# Editing a minibinder against a DUF3791 protein

The target was a DUF3791 domain-containing protein from Eubacteriales, or possibly one domain of it: MSREENVLNMQITIANTMKQEWNIDFCEVSELLDKYDLLPYIDTCYETYNSMGIYGILQDLKSYMNAIEGVV

The starting design was a 92-residue minibinder: MSKLDMNKPPIKLAVSLVKQAIKRVKRNKEPSPETIKKPIELLIRFIRNLRDDGELDDDETDDLIEYVLDEFEKSFDGPEREFIRRLRKRRR

This is the structural model for those sequences.
């Protein structure tokens, strides 16, 4: 439908899949999303992520977070 | 008691999603009841799934759904606000 709907749905799907695939709880999901500003990042990447599978998206998010830690 | 604990992780996550959804609607389109309807439905469904998974009790679920409606109502006016007001009546 709209980009607004699709981005929100992607953010929700990613949060649920992070919990499931990384075997973490919503405490750590929330902490990661906040620490690395992942919700806006997902919004920015939406068009690219929309052509990827969920596991590829999660791999990109891991790479992004690792890159942030390398700069700090 | 009946107020949300914004430090509780599933509530904090839901609040972050609400804020991002509102910001996105305001940024990308002229708002209308149609442009806010689906984001509100998705957020309410997510909140209810949190309850079904045991992350929220019934009172927290109701409070968080009201939070969604309050935040959208505060952020828009005109037909959007009327649409949200009608949603509240149907819930009650």

The site was mostly helical. It combined the target's hydrophobic L8, I12, F26 and L39 with polar Q11 and S30 and acidic E4, E5, E31, D34 and D43. The binder faced it with helices 1 and 2 and a loop. Nothing was measured: all structures and effects on binding are a model's predictions.

## 1. L17G, K29H and L50V

The predicted effect of L17G, K29H and L50V on affinity was severely detrimental, and no reliable pose emerged. Binder L17 had packed against target L8, I12 and L39, and binder L50 against target F26, while the binder's K29 had no steady partner. Shrinking both leucines probably left hydrophobic surface uncovered, and glycine can also destabilize a helix, but no edit was tested alone. The starting design stayed.

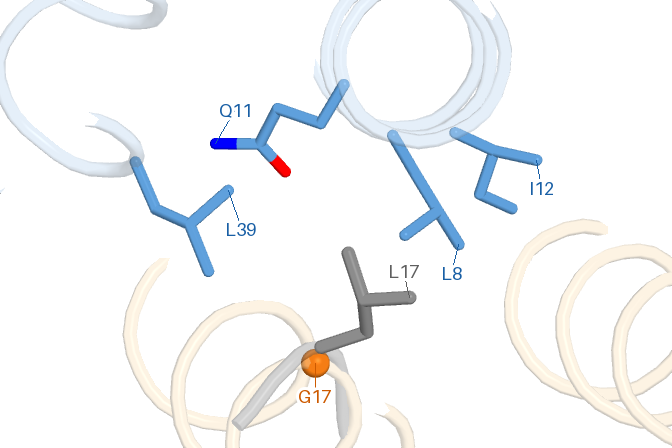
L17G beside target L8, Q11, I12 and L39, with the old side chain gray, the new one orange and target residues blue. In every panel, a dashed line is a polar contact in that particular model; the description keeps to bonds found in a majority of the models.

## 2. L42Q

In the L42Q variant, the modelled bond with the target was weaker than in the starting design. The leucine, on helix 2, had rested on target E5 and L8, whereas glutamine kept only L8. Losing the E5 contact may explain the decline, and the edit was dropped.

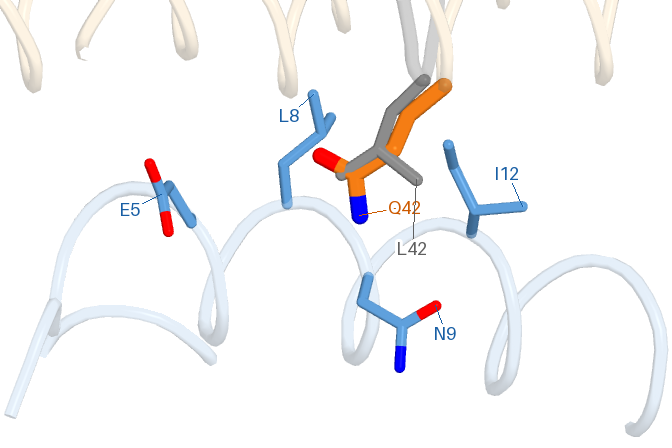
L42Q with target E5, L8, N9 and I12.

## 3. K12R, S16N and P39V

All told, the variant with K12R, S16N and P39V was predicted to bind far more strongly. All three original residues had only grazed the target. On helix 1, R12 now formed salt bridges with target E31 and D34, and N16 hydrogen-bonded to that same aspartate. On helix 2, V39 packed against target E4 and E5. Binder L17 also traded target I12 for Q11.

Arginine and asparagine both offer hydrogen-bond donors to an acidic patch, and valine suits a helix better than proline does. The credit could not be divided, and all three were carried forward.

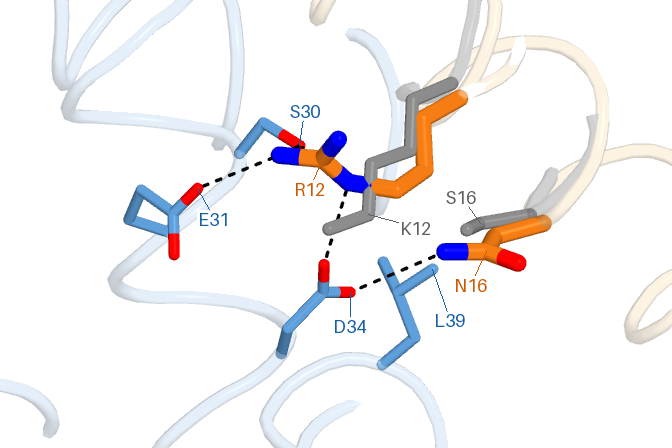
K12R and S16N with target S30, E31, D34 and L39.

## 4. L43R

What L43R did to predicted binding, relative to the best design so far, was reduce it drastically. The leucine on helix 2 had packed against target L8; with arginine, the complex could not be modelled confidently. A charge probably could not be accommodated in this hydrophobic contact, and the leucine stayed.

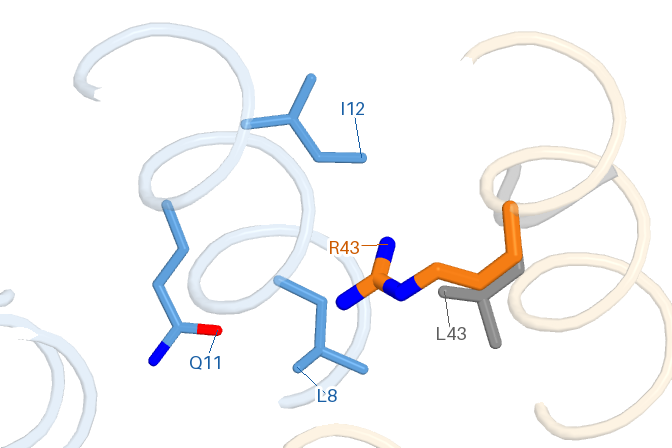
L43R with target L8, Q11 and I12.

## 5. N49V

The expected effect of N49V on affinity was beneficial. The asparagine on helix 2 had no lasting contact, but valine packed against target F26, a natural partner for a nonpolar side chain. Binder D53 gained a salt bridge to target K19 and packing on F26, and binder V39 reached target L8, although binder L13 left F26. The gain may have come from this wider adjustment as well as from the valine itself. N49V was kept.

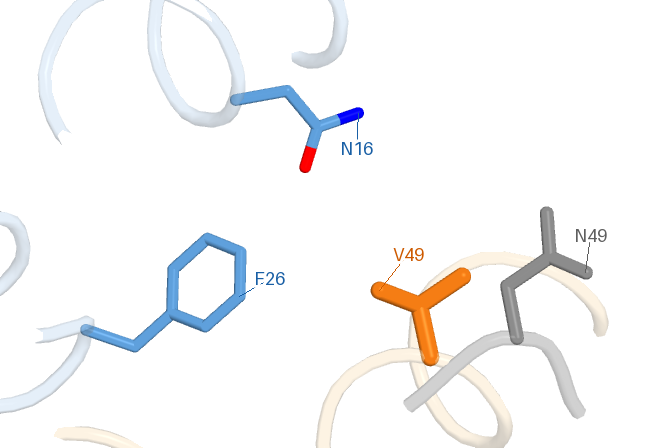
N49V with target N16 and F26.

## 6. L42Q on the updated design

In this L42Q variant, the predicted bond with the target was about as strong as in the best design so far. Leucine now packed only on target L8, and glutamine did the same. Unlike in variant 2, there was no contact with target E5 to lose at this position, which may explain the different result. The edit was not adopted.

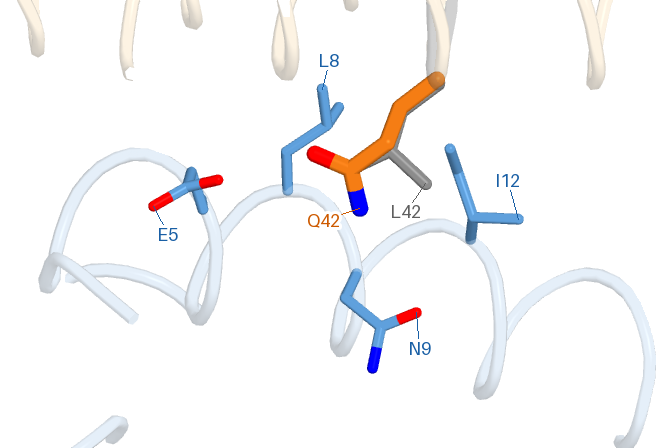
L42Q in the updated design, with target E5, L8, N9 and I12.

## 7. Q20A

Overall, the Q20A variant was predicted to bind essentially no differently. The glutamine on helix 1 had only brushed target P40, and alanine made no steady contact. So light a touch apparently contributed little. The design was left unchanged.

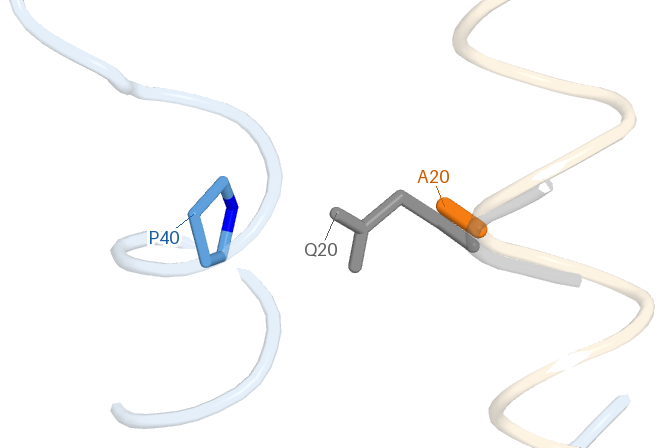
Q20A with target P40.

## 8. L42A

What L42A did to modelled binding was essentially nothing. Packing against target L8 gave way to glancing contacts with L8, N9 and I12. Together with variant 6, this suggested that the design at this stage did not need a large hydrophobic residue here. The edit was not retained.

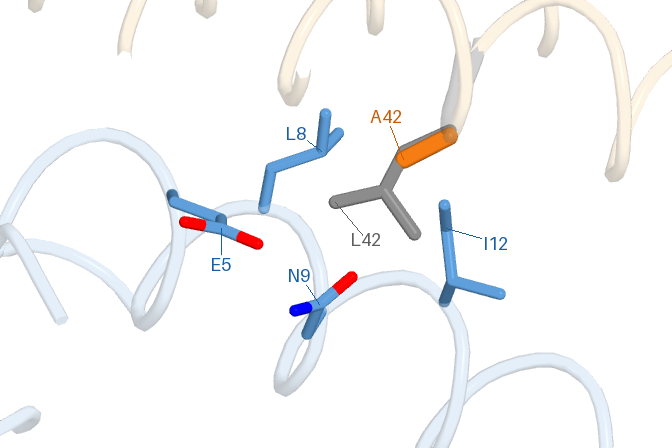
L42A with target E5, L8, N9 and I12.

## 9. R27K

For R27K, no real effect on affinity was expected. The arginine on helix 1 had formed a salt bridge with target D43 while lying near the like-charged target R3. Lysine did neither, so the lost attraction and the relieved repulsion may have cancelled. Arginine stayed.

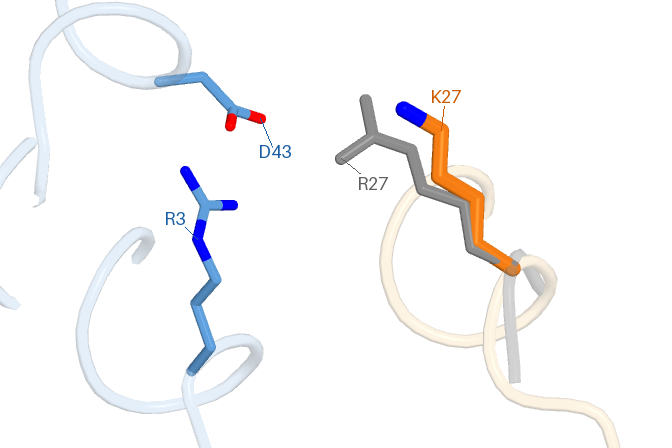
R27K with target R3 and D43.

## 10. E55I

In the E55I variant, the computed bond with the target was weaker than in the best design so far. The loop glutamate had packed on target F26 near the like-charged target D25. Isoleucine kept the packing and removed the repulsion, so the local contacts did not explain the result. Elsewhere, however, binder V39 lost target E5 and L8, and binder V49 lost F26, suggesting a shifted fit. The edit was dropped.

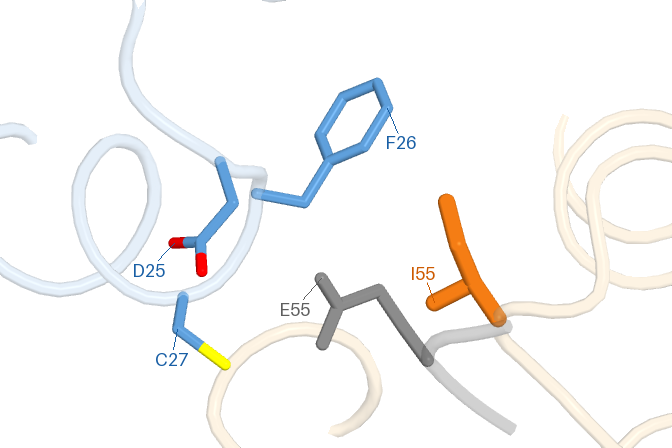
E55I with target D25, F26 and C27.

## 11. Q20M, T35N and E55Y

Taken together, Q20M, T35N and E55Y were predicted to weaken binding. Yet each position gained contacts. M20 packed on target L39 and P40, N35 on helix 2 hydrogen-bonded to target S2, and Y55 lay against target D25, F26 and C27, with a hydrogen bond to the F26 backbone.

Binder L17 and V39 gained packing too, but binder V49 and D53 both lost target F26, and D53 lost its salt bridge to target K19. The bulky tyrosine may have displaced them, though it was not tested alone. None of the edits was kept.

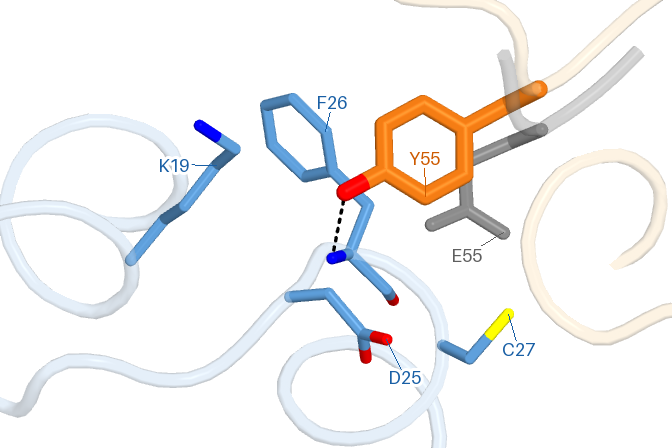
E55Y with target K19, D25, F26 and C27.

## 12. Q20A, R24S and R27E

What Q20A, R24S and R27E did to predicted binding was reduce it sharply. Binder R24, on helix 1, had packed on target E4 and V7, hydrogen-bonded to target Q11 and formed a salt bridge with target D43. Serine barely reached E4 and D43. Neither A20 nor E27 held a contact, so both salt bridges to D43 vanished, and binder P10, V39 and V49 lost packing as well.

Since Q20A and R27K had each been tolerated, R24S was the leading suspect, although reversing the charge at 27 could have contributed. The variant was discarded.

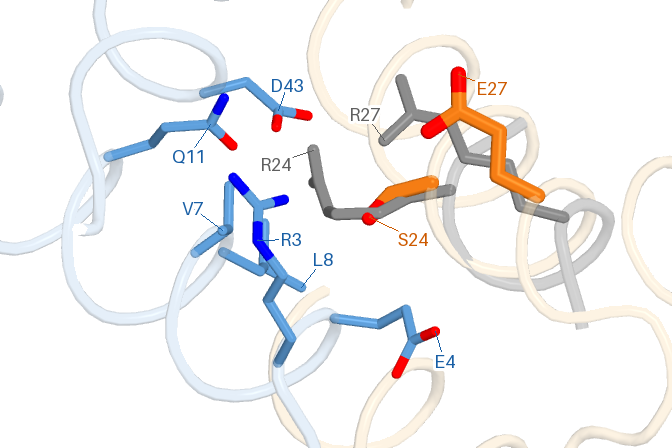
R24S and R27E with target R3, E4, V7, L8, Q11 and D43.

## 13. R12F, L17V and F46Y

The modelled effect of R12F, L17V and F46Y on affinity was highly detrimental, leaving no dependable pose. Phenylalanine could not replace binder R12's salt bridge to target D34. Valine shortened a side chain that had reached target Q11 and L39. Tyrosine added a hydroxyl where binder F46, on helix 2, had met the nonpolar target I12 and F26. Any of these could have been responsible, and none was kept.

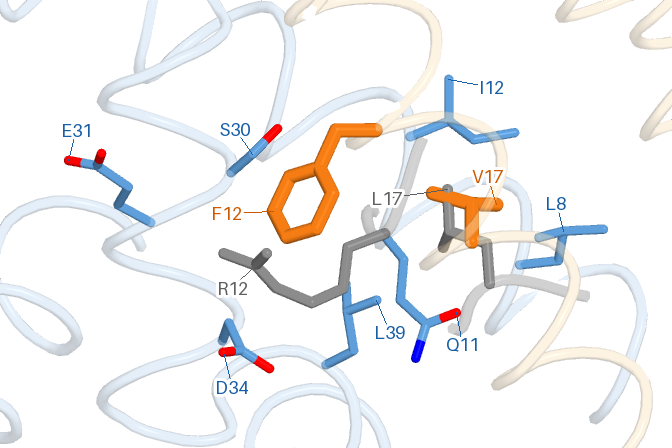
L17V and R12F with target L8, Q11, I12, S30, E31, D34 and L39.

## 14. R12I, R24F and R45E

With R12I, R24F and R45E, the predicted bond with the target was much weaker than in the best design so far. Binder I12 gave up target D34 and only skimmed target S30. Binder F24 packed on target V7 and D43 but could form neither the hydrogen bond nor the salt bridge of arginine. Binder position 45 had no steady contact either way. Hydrophobic bulk seemed a poor substitute for arginine opposite these carboxylates, and the variant was set aside.

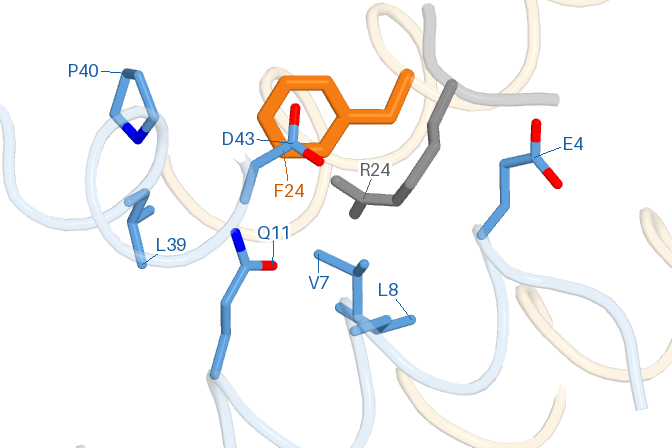
R24F with target E4, V7, L8, Q11, L39, P40 and D43.

## 15. P9G

All told, the P9G variant was predicted to bind more strongly. Glycine gave up the proline's packing on target C27 and E31 but kept the backbone hydrogen bond to target S30. Nearby on helix 1, P10 moved from target C27 to F26, R12 gained packing on target S30, and L13 reached target A15. Binder L17 and V39 lost target Q11 and L8, respectively. Removing the rigid ring may have let this end of the helix settle more favorably. P9G was carried forward.

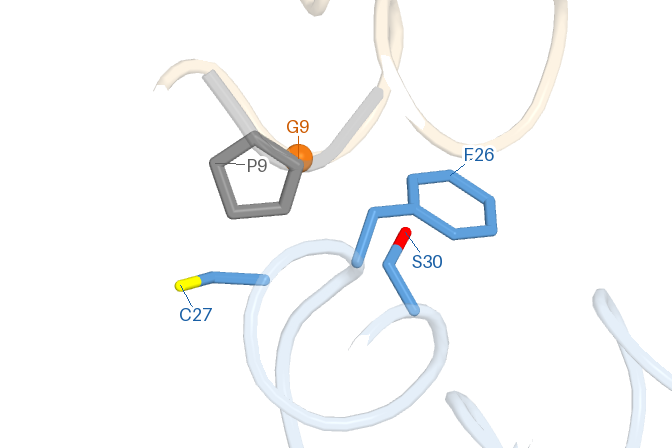
P9G with target F26, C27 and S30, the old binder laid onto the new pose.

## 16. L43K

What L43K did to computed binding was reduce it severely, with no trustworthy pose remaining. As in variant 4, a positive residue replaced the leucine that packed on target L8. The matching results suggested that this spot tolerated such a charge poorly, despite the acidic residues elsewhere in the site. Leucine stayed.

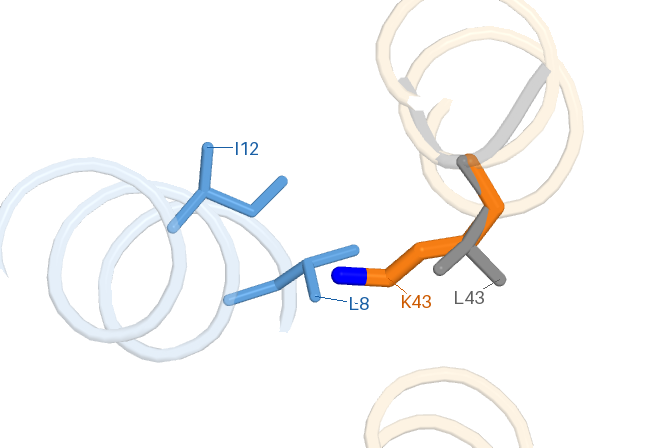
L43K with target L8 and I12, the variant laid onto the earlier design's pose.

## 17. L13I, L42Y and F46K

The expected effect of L13I, L42Y and F46K on affinity was strongly detrimental, and the binder could not be placed with confidence. Its L13 had packed on target A15 and F26, with a backbone hydrogen bond to target S30. Its L42 had by now come to rest on target L8, N9 and I12, and its F46 on target I12. Lysine against that isoleucine was a plausible cause, but crowding by tyrosine or the altered branching at 13 could also have mattered. Nothing was retained.

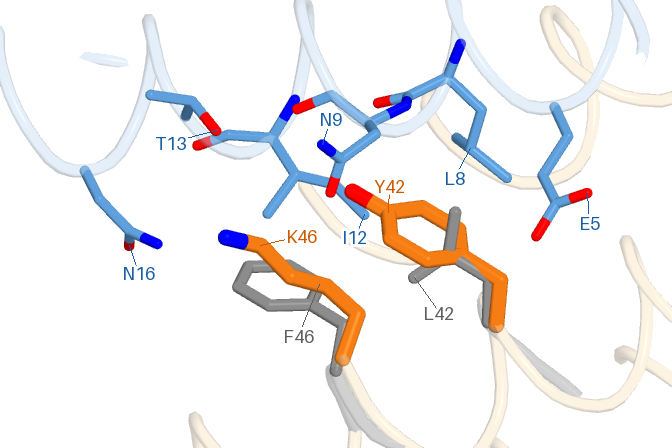
L42Y and F46K with target E5, L8, N9, I12, T13 and N16, the variant laid onto the earlier design's pose.

## 18. P10M, N16K and E55V

In the variant with P10M, N16K and E55V, the modelled bond with the target was far weaker than in the best design so far. M10 preserved packing on target F26, and K16 replaced the hydrogen bond to target D34 with a salt bridge, adding packing on target L39. However, binder R12 lost packing on target S30 and D34, perhaps through competition with the lysine, and binder L42 lost target I12. V55 gave up both F26 and the salt bridge that the glutamate now made with target K19. The causes could not be separated, and the edits were dropped.

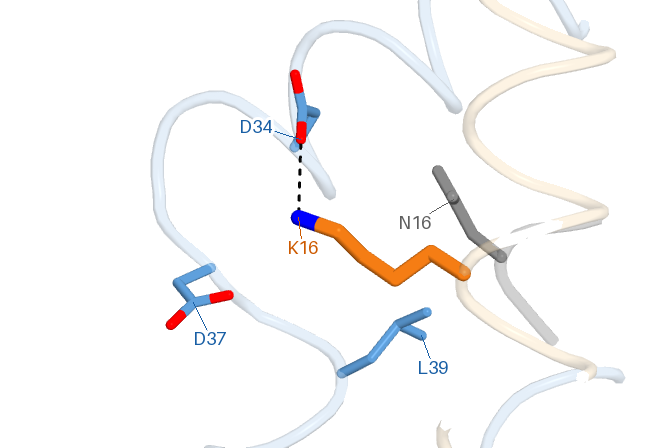
N16K with target D34, D37 and L39.

## 19. V25L, E55S and D77S

On balance, the variant with V25L, E55S and D77S was predicted to bind about as well as the best design so far. L25 on helix 1 packed on target E4 just as valine had, and binder loop position 77 still had no steady contact. S55 lost the salt bridge to target K19 and scarcely met target F26, suggesting that the glutamate was not indispensable. Binder P10, L17 and V39 gained packing, perhaps offsetting contacts lost by binder R12. The edits were not adopted.

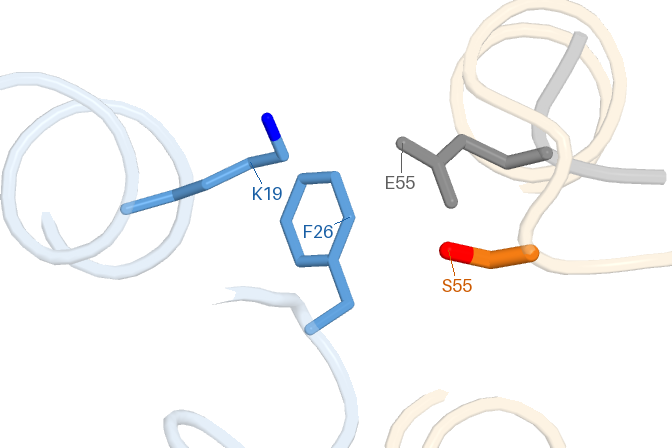
E55S with target K19 and F26.

## What this target wants from a binder

The best design overall was variant 15, which carried P9G, K12R, S16N, P39V and N49V. It was predicted to bind far more strongly than the start, with a confidently modelled interface.

Its sequence was: MSKLDMNKGPIRLAVNLVKQAIKRVKRNKEPSPETIKKVIELLIRFIRVLRDDGELDDDETDDLIEYVLDEFEKSFDGPEREFIRRLRKRRR

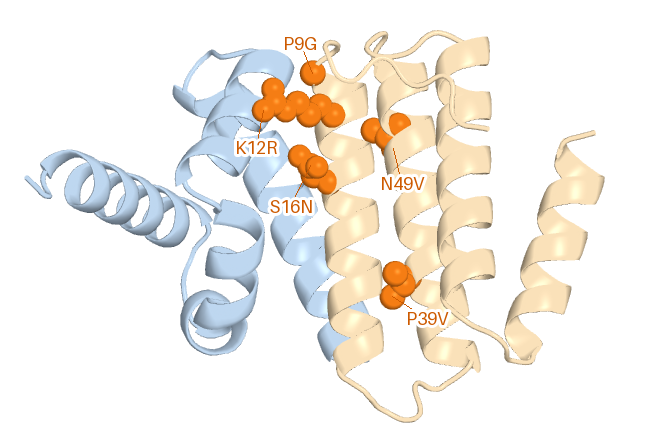
The whole final complex, with the target pale blue, the binder pale orange and side chains that differ from the start as orange spheres.

The predictions favored a hydrophobic center: binder L17 and L43 on target L8, binder F46 on target I12, and binder P10, L13 and L50 around target F26. The evidence was clearest at 43, where either arginine or lysine alone was enough to lose the pose.

Around that center, they favored polar partners for the target's acids: binder R12 for E31 and D34, binder N16 for D34, and binder R24 for D43 and nearby Q11. Support for these, and for valine at binder position 39, came from combined edits. Glycine at 9 and valine at 49 each helped alone, although the valine's contact with target F26 did not persist in the final model. Binder positions 20, 27 and, in the improved design, 42 tolerated the single edits tried without gaining from them.

The predictions argued against putting positive charge into the hydrophobic center, shrinking binder L17, or replacing the arginines at 12 and 24. Isoleucine, valine or tyrosine at binder position 55 appeared only in variants predicted to be weaker. A new contact was best judged alongside whatever the rest of the interface lost.